Researcher: The target is a peptidase A2 domain-containing protein from Panagrolaimus, possibly just one domain of it, and the binder is an antibody Fv.

Target sequence: MPLCRKILSFDQENVPKIMISPKINGKVFEFILDTGAFATMANKEVWEAIGKPYLHPSNRAVGGIGGHVLPLGRCRVSVEIHGKTSREWLYIIENGMMLFGRNWIDSLTIKIEH

Starting design: VH: QVQLQQSGPDVVRPGVSVKISCKGSGYSVTLPWAHWVKQSHAKSLEWIGVINLNDGNPKYNQKFKGKAAITVDKSSSTAYLELARLTSEDSAIYYCASGNDLFLFEYWGQGTSVTVSS VL: DIVLTQSPATLSVTPGDSVSLSCRASQTVDDLLHWYQQKSHESPRLLIKYAKVLQSGIPSRFSGSGSGTDFTLSINSVETEDFGMYFCQQDEKWPATFGAGTKLELK

Co-folded model of the target and the binder:
């Protein structure tokens, strides 16, 4: 079972963040775990760093607790976390936070431990 | 533009090994994947495996575990396929392939013919 | 492994004919299916990605359709340079797999 290590930090809103670091297409990135977001999303810089995979059209707004945006698209990626590997959809946004959403939490069986 | 250049043909005897190279140029050094594909006498295509250029870790089709070894030299932008303990069943054309997506083969090398003869 | 079954095995046509090539998957691959052309003594060439998206530089007489398990590559008005082998390939699951191919040949 993948294990998420909690890193407590306070942002401008004094809200603790839980961080998780998946390997996506062979590169490690830091994401904020966000159970209020369905879609796992990353910015354009991440998309470029993982090789600019084909962006499938997406007409639905994505987001989490902080609001929703229209993505540039979604791409199929290889995700590895704690030795577990799967094929997943990653939504790409122009700007914004790196959110690890419910689609990956559920499919990768992520557990949060205190 | 991306180009993949493979090493030339080999004729070898059974029981030895062969190592095939695939050198990338153009934008290929930014692509995360290097694949190898076998095309046998019946013209069927079989995916052998891939190496991720970001972490250097190969993954194989189970059928080719123990037969194939995939490595990369990032400094020269060259991927390698080594085939061990060759038999006549290994006689084929071997292609390298790459792309932006894991299993979308956008760019292909010219192929390397391996002939195993007694 | 996901098995891809292509039919027919051989298709004999006259230039100007319009044709359709079939690929059927043993389980759903959604739209994660690609088509390649291989002419005699050449490497494969990507034609259609994600079932329906024409690759850059491919003539518009080629098109793809389907989703799930049933896919079609269509060639509207075959030209002499189109003769060769056509392969489908699935992208949904490890390991990547190919169909056995359809040979398009002059009648």
């Amino acid at each position: 079972m993948p294990l998420c290590r909690k890193i407590l930090s306070f942002d401008q809103e004094n809200v603790p963040k839980i961080m998780i670091s998946p390997k996506i297409n062979g590169k490690v990135f830091e994401f904020i775990l966000d159970t209020g977001a369905f879609a796992t999303m990353a910015n354009k810089e991440v998309w470029e760093a993982i090789g600019k995979p084909y962006l499938h059209p997406s007409n639905r707004a994505v987001g989490g607790i902080g609001g929703h945006v229209l993505p540039l698209g979604r791409c199929r990626v290889s995700v590895e976390i704690h030795g577990k590997t799967s094929r997943e959809w990653l939504y790409i946004i122009e700007n914004g936070m790196m959110l690890f959403g419910r689609n990956w939490i559920d499919s990768l069986t992520i557990k949060i431990e205190h | 533009q991306v180009q993949l250049q493979q090493s030339g043909p080999d004729v070898v005897r059974p029981g030895v090994s062969v190592k095939i190279s695939c050198k990338g140029s153009g934008y290929s050094v930014t692509l995360p994947w290097a694949h190898w594909v076998k095309q046998s006498h019946a013209k069927s295509l079989e995916w052998i495996g891939v190496i991720n250029l970001n972490d250097g870790n190969p993954k194989y089709n189970q059928k080719f575990k123990g037969k194939a070894a995939i490595t990369v030299d990032k400094s020269s932008s060259t991927a390698y396929l080594e085939l061990a303990r060759l038999t006549s069943e290994d006689s084929a054309i071997y292609y390298c392939a790459s792309g932006n997506d894991l299993f979308l083969f956008e760019y292909w090398g010219q192929g390397t013919s391996v002939t195993v003869s007694s | 492994d996901i098995v891809l079954t292509q039919s027919p095995a051989t298709l004999s046509v006259t230039p100007g004919d319009s044709v359709s090539l079939s690929c059927r998957a043993s389980q759903t691959v959604d739209d994660l299916l690609h088509w390649y052309q291989q002419k005699s003594h050449e490497s494969p060439r990507l034609l259609i990605k994600y079932a329906k998206v024409l690759q850059s530089g491919i003539p518009s007489r080629f098109s793809g359709s389907g989703s799930g398990t049933d896919f079609t590559l269509s060639i509207n008005s075959v030209e002499t340079e189109d003769f060769g082998m056509y392969f489908c390939q699935q992208d949904e699951k490890w390991p990547a797999t190919f169909g056995a191919g359809t040979k398009l040949e002059l009648k």

Where is the site?

Modeller: It spans two target loops, around Lys23 to Lys27 and Gly51 to His56, and strands carrying Arg76, Arg87 and Trp89. Numbering runs sequentially along each chain, not by an antibody scheme. All structures and binding effects here are predictions, not measurements.

Researcher: Compare each design with the best design so far. What about heavy Pro32 to Tyr with heavy Asp101 to Val?

Modeller: Heavy Pro32, in CDR-H1, grazes target Ile50. Heavy Asp101, in CDR-H3, rests against target Pro53 and hydrogen-bonds to the backbone of Tyr54. The pair is predicted to destabilize the complex greatly, leaving no reliable pose. Valine's side chain cannot make that bond, though either mutation could be responsible.

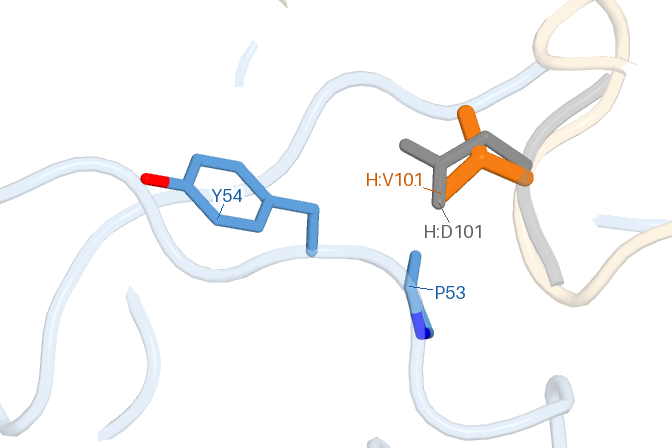
Heavy Asp101 to Val, laid onto the earlier pose near target Pro53 and Tyr54, with the old side chain gray, the new orange and target residues blue. These views use one predicted model apiece and draw its polar contacts as dashes; the discussion ignores those that don't recur across predictions.

Researcher: And heavy Asn57 to Lys?

Modeller: This CDR-H2 asparagine brushes target Lys23. Lysine is predicted to destabilize the complex. Its placement is uncertain, but repulsion between the two lysines may contribute.

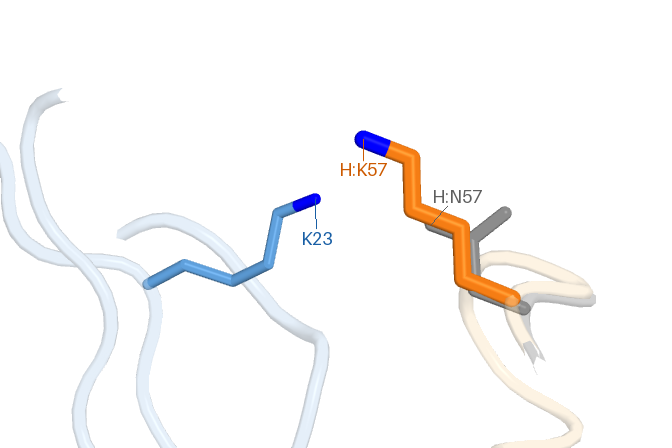
Heavy Asn57 to Lys beside target Lys23.

Researcher: What does heavy Thr30 to Ser do?

Modeller: The threonine, in CDR-H1, has no consistent target contact. Predicted stability is essentially unchanged, so the starting design stays. Serine only skims target Gly51, probably too lightly to matter.

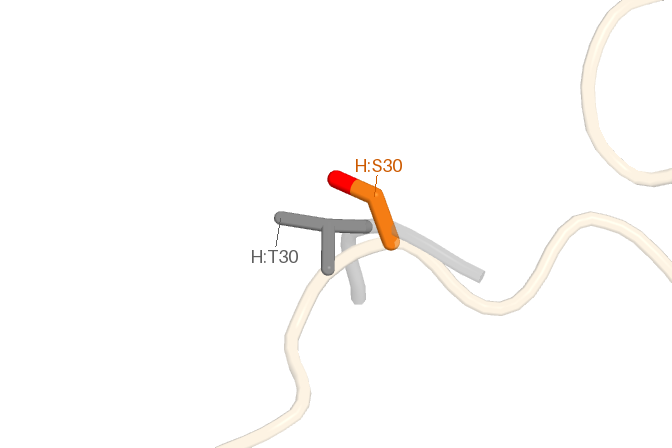
Heavy Thr30 to Ser, with no target residue close enough to draw.

Researcher: How about heavy Asn100 to Arg?

Modeller: This CDR-H3 asparagine hydrogen-bonds to the backbone of target Gly51. Arginine is predicted to stabilize the complex and is carried forward. It gives up that bond and only lightly touches target Gly51, Lys52 and Pro53, so the contacts do not explain the gain.

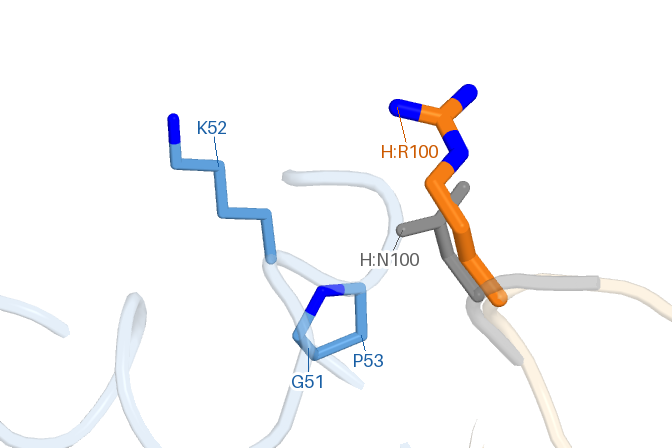
Heavy Asn100 to Arg with target Gly51, Lys52 and Pro53.

Researcher: Then heavy Arg100 to Tyr, together with light Tyr50 to Arg?

Modeller: Heavy Arg100 has those faint loop contacts, while light Tyr50, in CDR-L2, lies against target Tyr54 and His56. Together the mutations are predicted to destabilize the complex severely. No dependable pose emerges. Trading aromatic packing for a positive charge near a basic site could be costly, but the two effects cannot be separated.

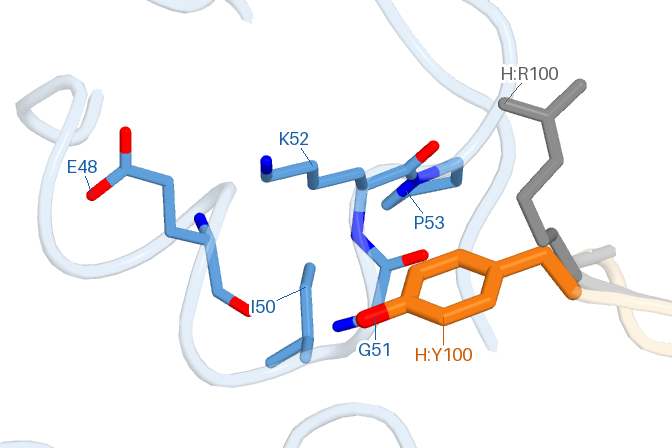
Heavy Arg100 to Tyr, laid onto the earlier pose near target Glu48 and Ile50 through Pro53.

Researcher: What happens with light Asp91 to Thr?

Modeller: This CDR-L3 aspartate makes a salt bridge and a backbone hydrogen bond with target Arg87. A large destabilization is predicted, with the binding geometry unresolved. Neutral threonine cannot pair with arginine's charge, which is the likely cost.

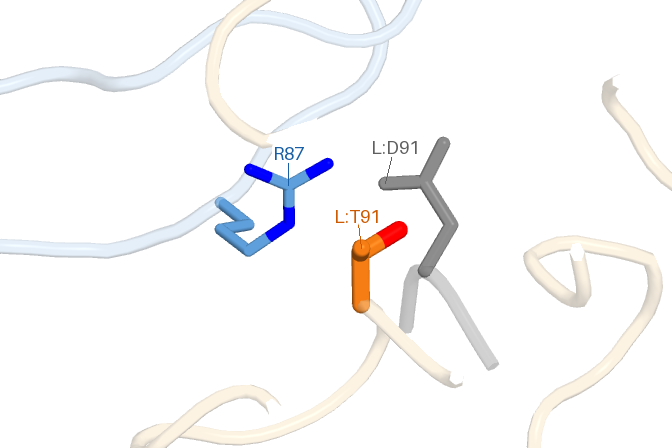
Light Asp91 to Thr beside target Arg87.

Researcher: And light Tyr50 to Ser?

Modeller: The tyrosine ring sits against target Tyr54 and His56. Serine is predicted to destabilize the complex sharply. The model settles on no clear arrangement, but serine is presumably too small to cover those two rings.

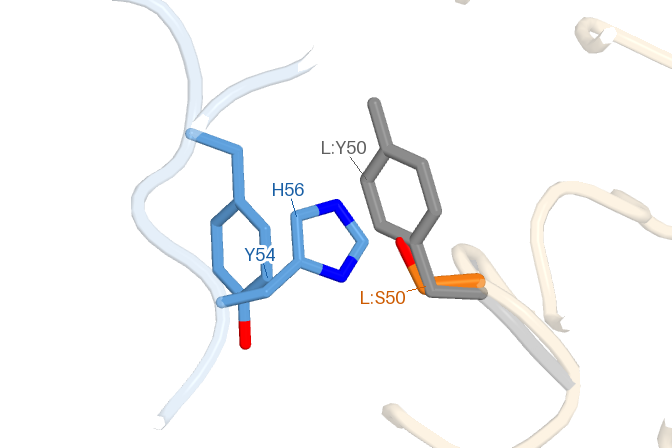
Light Tyr50 to Ser with target Tyr54 and His56.

Researcher: What about heavy Asp101 to Tyr?

Modeller: The aspartate contacts target Pro53 and bonds to the Tyr54 backbone. The prediction is a strongly destabilized complex, without a trustworthy pose. A bulky ring probably cannot reproduce the close backbone bond of a short carboxylate.

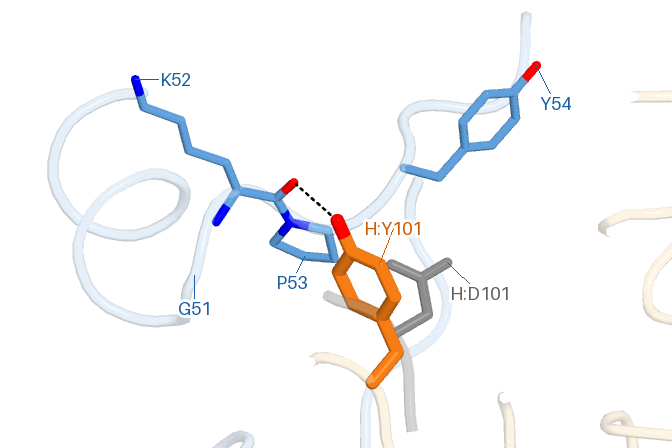
Heavy Asp101 to Tyr along target Gly51 through Tyr54.

Researcher: How does heavy Asp55 to Asn fare?

Modeller: From CDR-H2, the aspartate forms a salt bridge with target Lys23. Asparagine is predicted to destabilize the complex greatly, and its contacts cannot be assigned. Since it keeps nearly the same shape, the negative charge appears to be what matters.

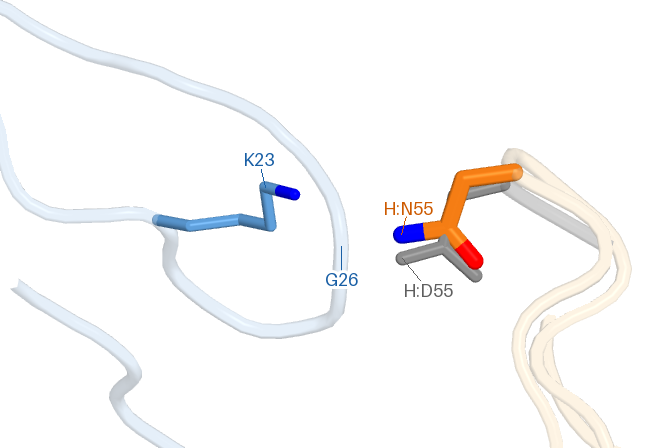
Heavy Asp55 to Asn near target Lys23 and Gly26.

Researcher: And heavy Pro32 to Gly?

Modeller: The proline makes only glancing contact with target Ile50. Glycine is predicted to destabilize the complex severely, leaving no firm pose. So small a contact hardly explains that. Proline may instead hold CDR-H1 in shape, a role that neither glycine nor the earlier tyrosine would fill.

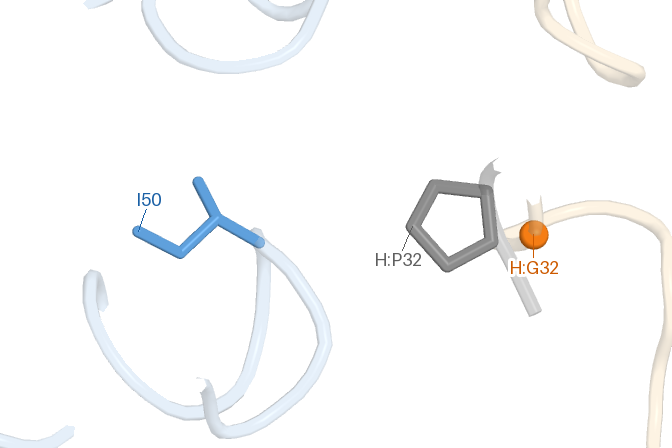
Heavy Pro32 to Gly, laid onto the earlier pose beside target Ile50.

Researcher: What of light Tyr50 to Leu?

Modeller: Again the tyrosine's partners are target Tyr54 and His56. Leucine is predicted to destabilize the complex, though less than serine. It still packs against target His56 but loses Tyr54, suggesting that hydrophobic bulk replaces only part of what the ring provides.

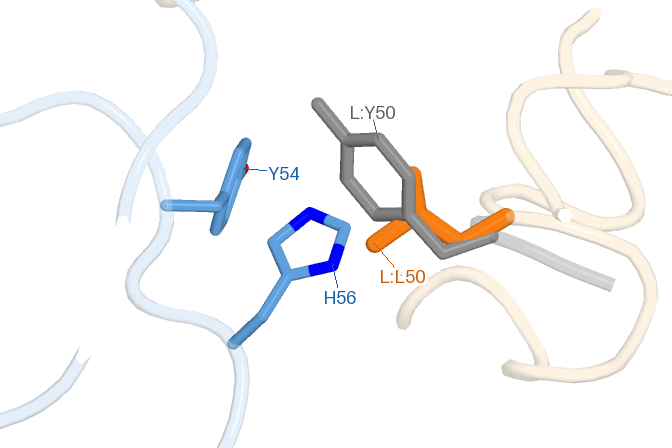
Light Tyr50 to Leu with target Tyr54 and His56.

Researcher: And heavy Asp101 to Glu?

Modeller: The aspartate lies on target Pro53 and reaches the Tyr54 backbone. Glutamate brings a large predicted destabilization and no reliable pose. The charge is preserved, so the extra methylene probably spoils the fit. Alongside valine and tyrosine, this points to a need for aspartate's particular reach and hydrogen bonding.

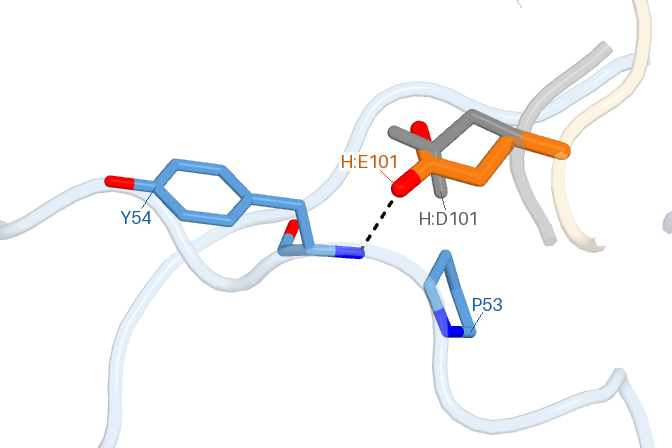
Heavy Asp101 to Glu near target Pro53 and Tyr54.

Researcher: What does light Leu32 to Phe do?

Modeller: This CDR-L1 leucine nestles against target Arg76 and Trp89. Phenylalanine is predicted to stabilize the complex, and joins heavy Arg100 in the best design so far. It keeps both partners, although light Trp94 loses its packing against target Arg87. A flat ring may better match the planar guanidinium and indole groups.

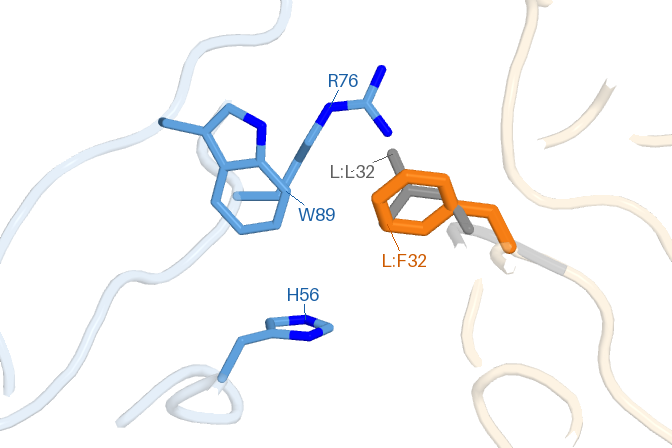
Light Leu32 to Phe among target His56, Arg76 and Trp89.

Researcher: How about light Asp91 to Ser with light Glu92 to Met?

Modeller: These CDR-L3 acids form salt bridges with target Arg87 and Arg76, respectively. Replacing both is predicted to destabilize the complex greatly. The pose is uncertain, and neither new side chain can form a salt bridge. The earlier threonine result suggests that losing light Asp91 could be enough.

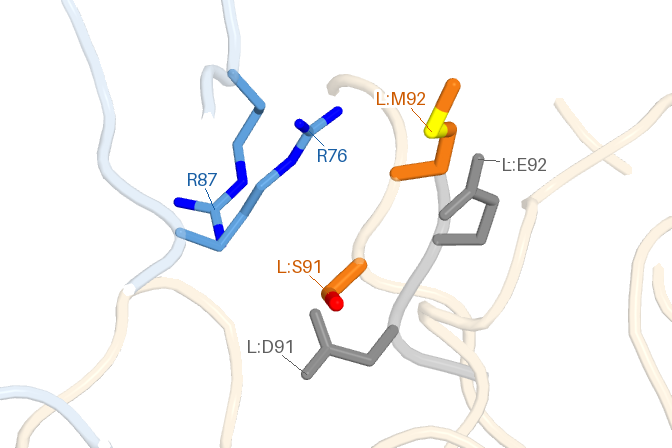
Light Asp91 to Ser and Glu92 to Met with target Arg76 and Arg87.

Researcher: And heavy Asn57 to Lys with light Glu92 to Leu?

Modeller: Heavy Asn57 grazes target Lys23, and light Glu92 pairs with target Arg76. Predicted stability stays about level, and neither mutation is kept. The new lysine sits near the like charge of target Lys23 but bridges to Glu80, while the leucine just brushes target Arg76 and Arg87. One salt bridge may offset another, though the lysine alone is predicted to destabilize the starting complex.

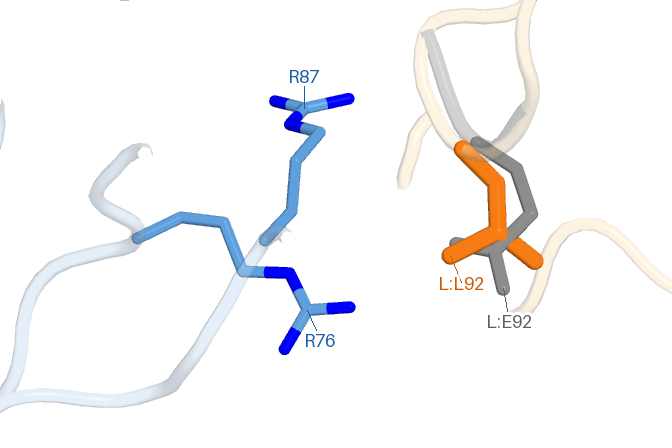
Light Glu92 to Leu near target Arg76 and Arg87.

Researcher: What happens with heavy Asn54 to Thr?

Modeller: This CDR-H2 asparagine hydrogen-bonds to the backbone of target Asn25 and lies against Gly26 and Lys27. Threonine is predicted to destabilize the complex strongly. The packing survives, and heavy Asp55 no longer sits near the like charge of target Glu80, but the hydrogen bond disappears. That bond is therefore the likely loss.

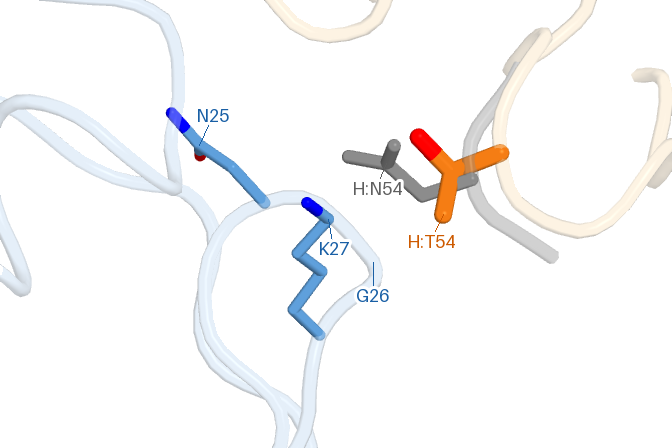
Heavy Asn54 to Thr with target Asn25, Gly26 and Lys27.

Researcher: What about light Asp31 to Glu with light Trp94 to Glu?

Modeller: Light Asp31, in CDR-L1, has no lasting target contact, and light Trp94, in CDR-L3, now only skims target Arg87. The pair is predicted to stabilize the complex, and both are carried forward. Light Glu31 just reaches target His56, light Glu94 has no regular partner, and heavy Asn52 regains a hydrogen bond to the target Asn25 backbone that the starting design also makes. Extra negative charge may suit this basic surface, but neither mutation can be credited alone.

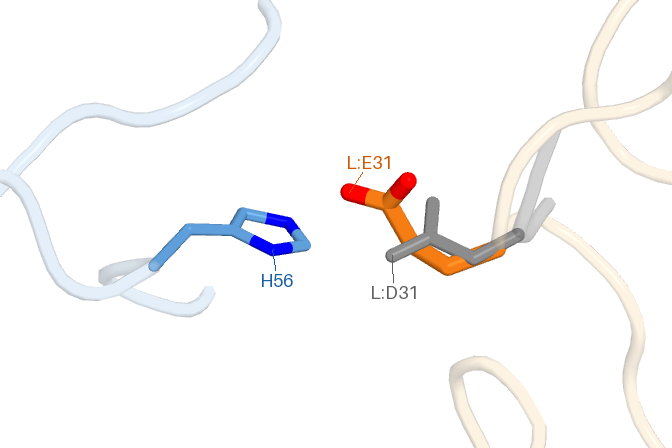
Light Asp31 to Glu beside target His56.

Researcher: And heavy Thr30 to Glu with heavy Gly56 to Glu?

Modeller: Neither original residue, in CDR-H1 and CDR-H2 respectively, consistently meets the target. The complex is predicted to be about as stable as before, so the mutations are not kept. Heavy Glu30 grazes target Gly51, and heavy Glu56 finds no steady partner. Added negative charge apparently does not help everywhere.

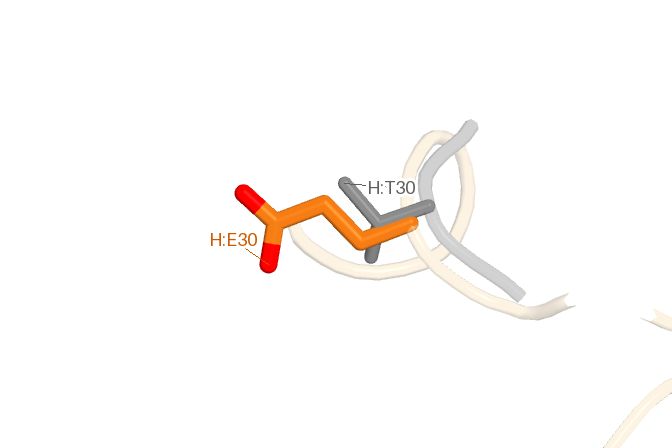
Heavy Thr30 to Glu, with no target residue near enough to show.

Researcher: Which design is best overall?

Modeller: The one combining heavy Asn100 to Arg with light Asp31 to Glu, Leu32 to Phe and Trp94 to Glu. Together these are predicted to stabilize the complex greatly relative to the start, with a confidently modelled interface.

Final design: VH: QVQLQQSGPDVVRPGVSVKISCKGSGYSVTLPWAHWVKQSHAKSLEWIGVINLNDGNPKYNQKFKGKAAITVDKSSSTAYLELARLTSEDSAIYYCASGRDLFLFEYWGQGTSVTVSS VL: DIVLTQSPATLSVTPGDSVSLSCRASQTVDEFLHWYQQKSHESPRLLIKYAKVLQSGIPSRFSGSGSGTDFTLSINSVETEDFGMYFCQQDEKEPATFGAGTKLELK

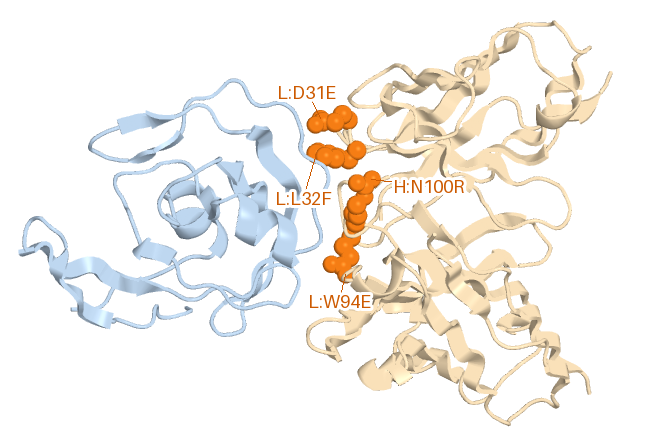
The whole final complex, with the target pale blue, the binder pale orange and side chains that differ from the start as orange spheres.

Researcher: So what does this target want from a binder?

Modeller: The predictions favor acids facing its basic residues, above all heavy Asp55 at target Lys23 and light Asp91 at target Arg87. Light Glu92 pairs with target Arg76 but may be more replaceable. Short polar side chains suit the loop backbones: heavy Asn52 and Asn54 at target Asn25, and heavy Asp101 at target Tyr54. Aromatic rings suit the flat side chains, with light Tyr50 against target Tyr54 and His56, and light Phe32 against target Arg76 and Trp89. Heavy Trp33 and Leu102 pack against target Asn25 and Arg87, respectively, though no design varies them.

The predictions also favor heavy Pro32, heavy Arg100 and the light Glu31 and Glu94 pair, for reasons the contacts leave unclear. They argue against neutralizing heavy Asp55 or light Asp91, shrinking light Tyr50, or altering the reach of heavy Asn54 or Asp101, even with a chemically similar residue.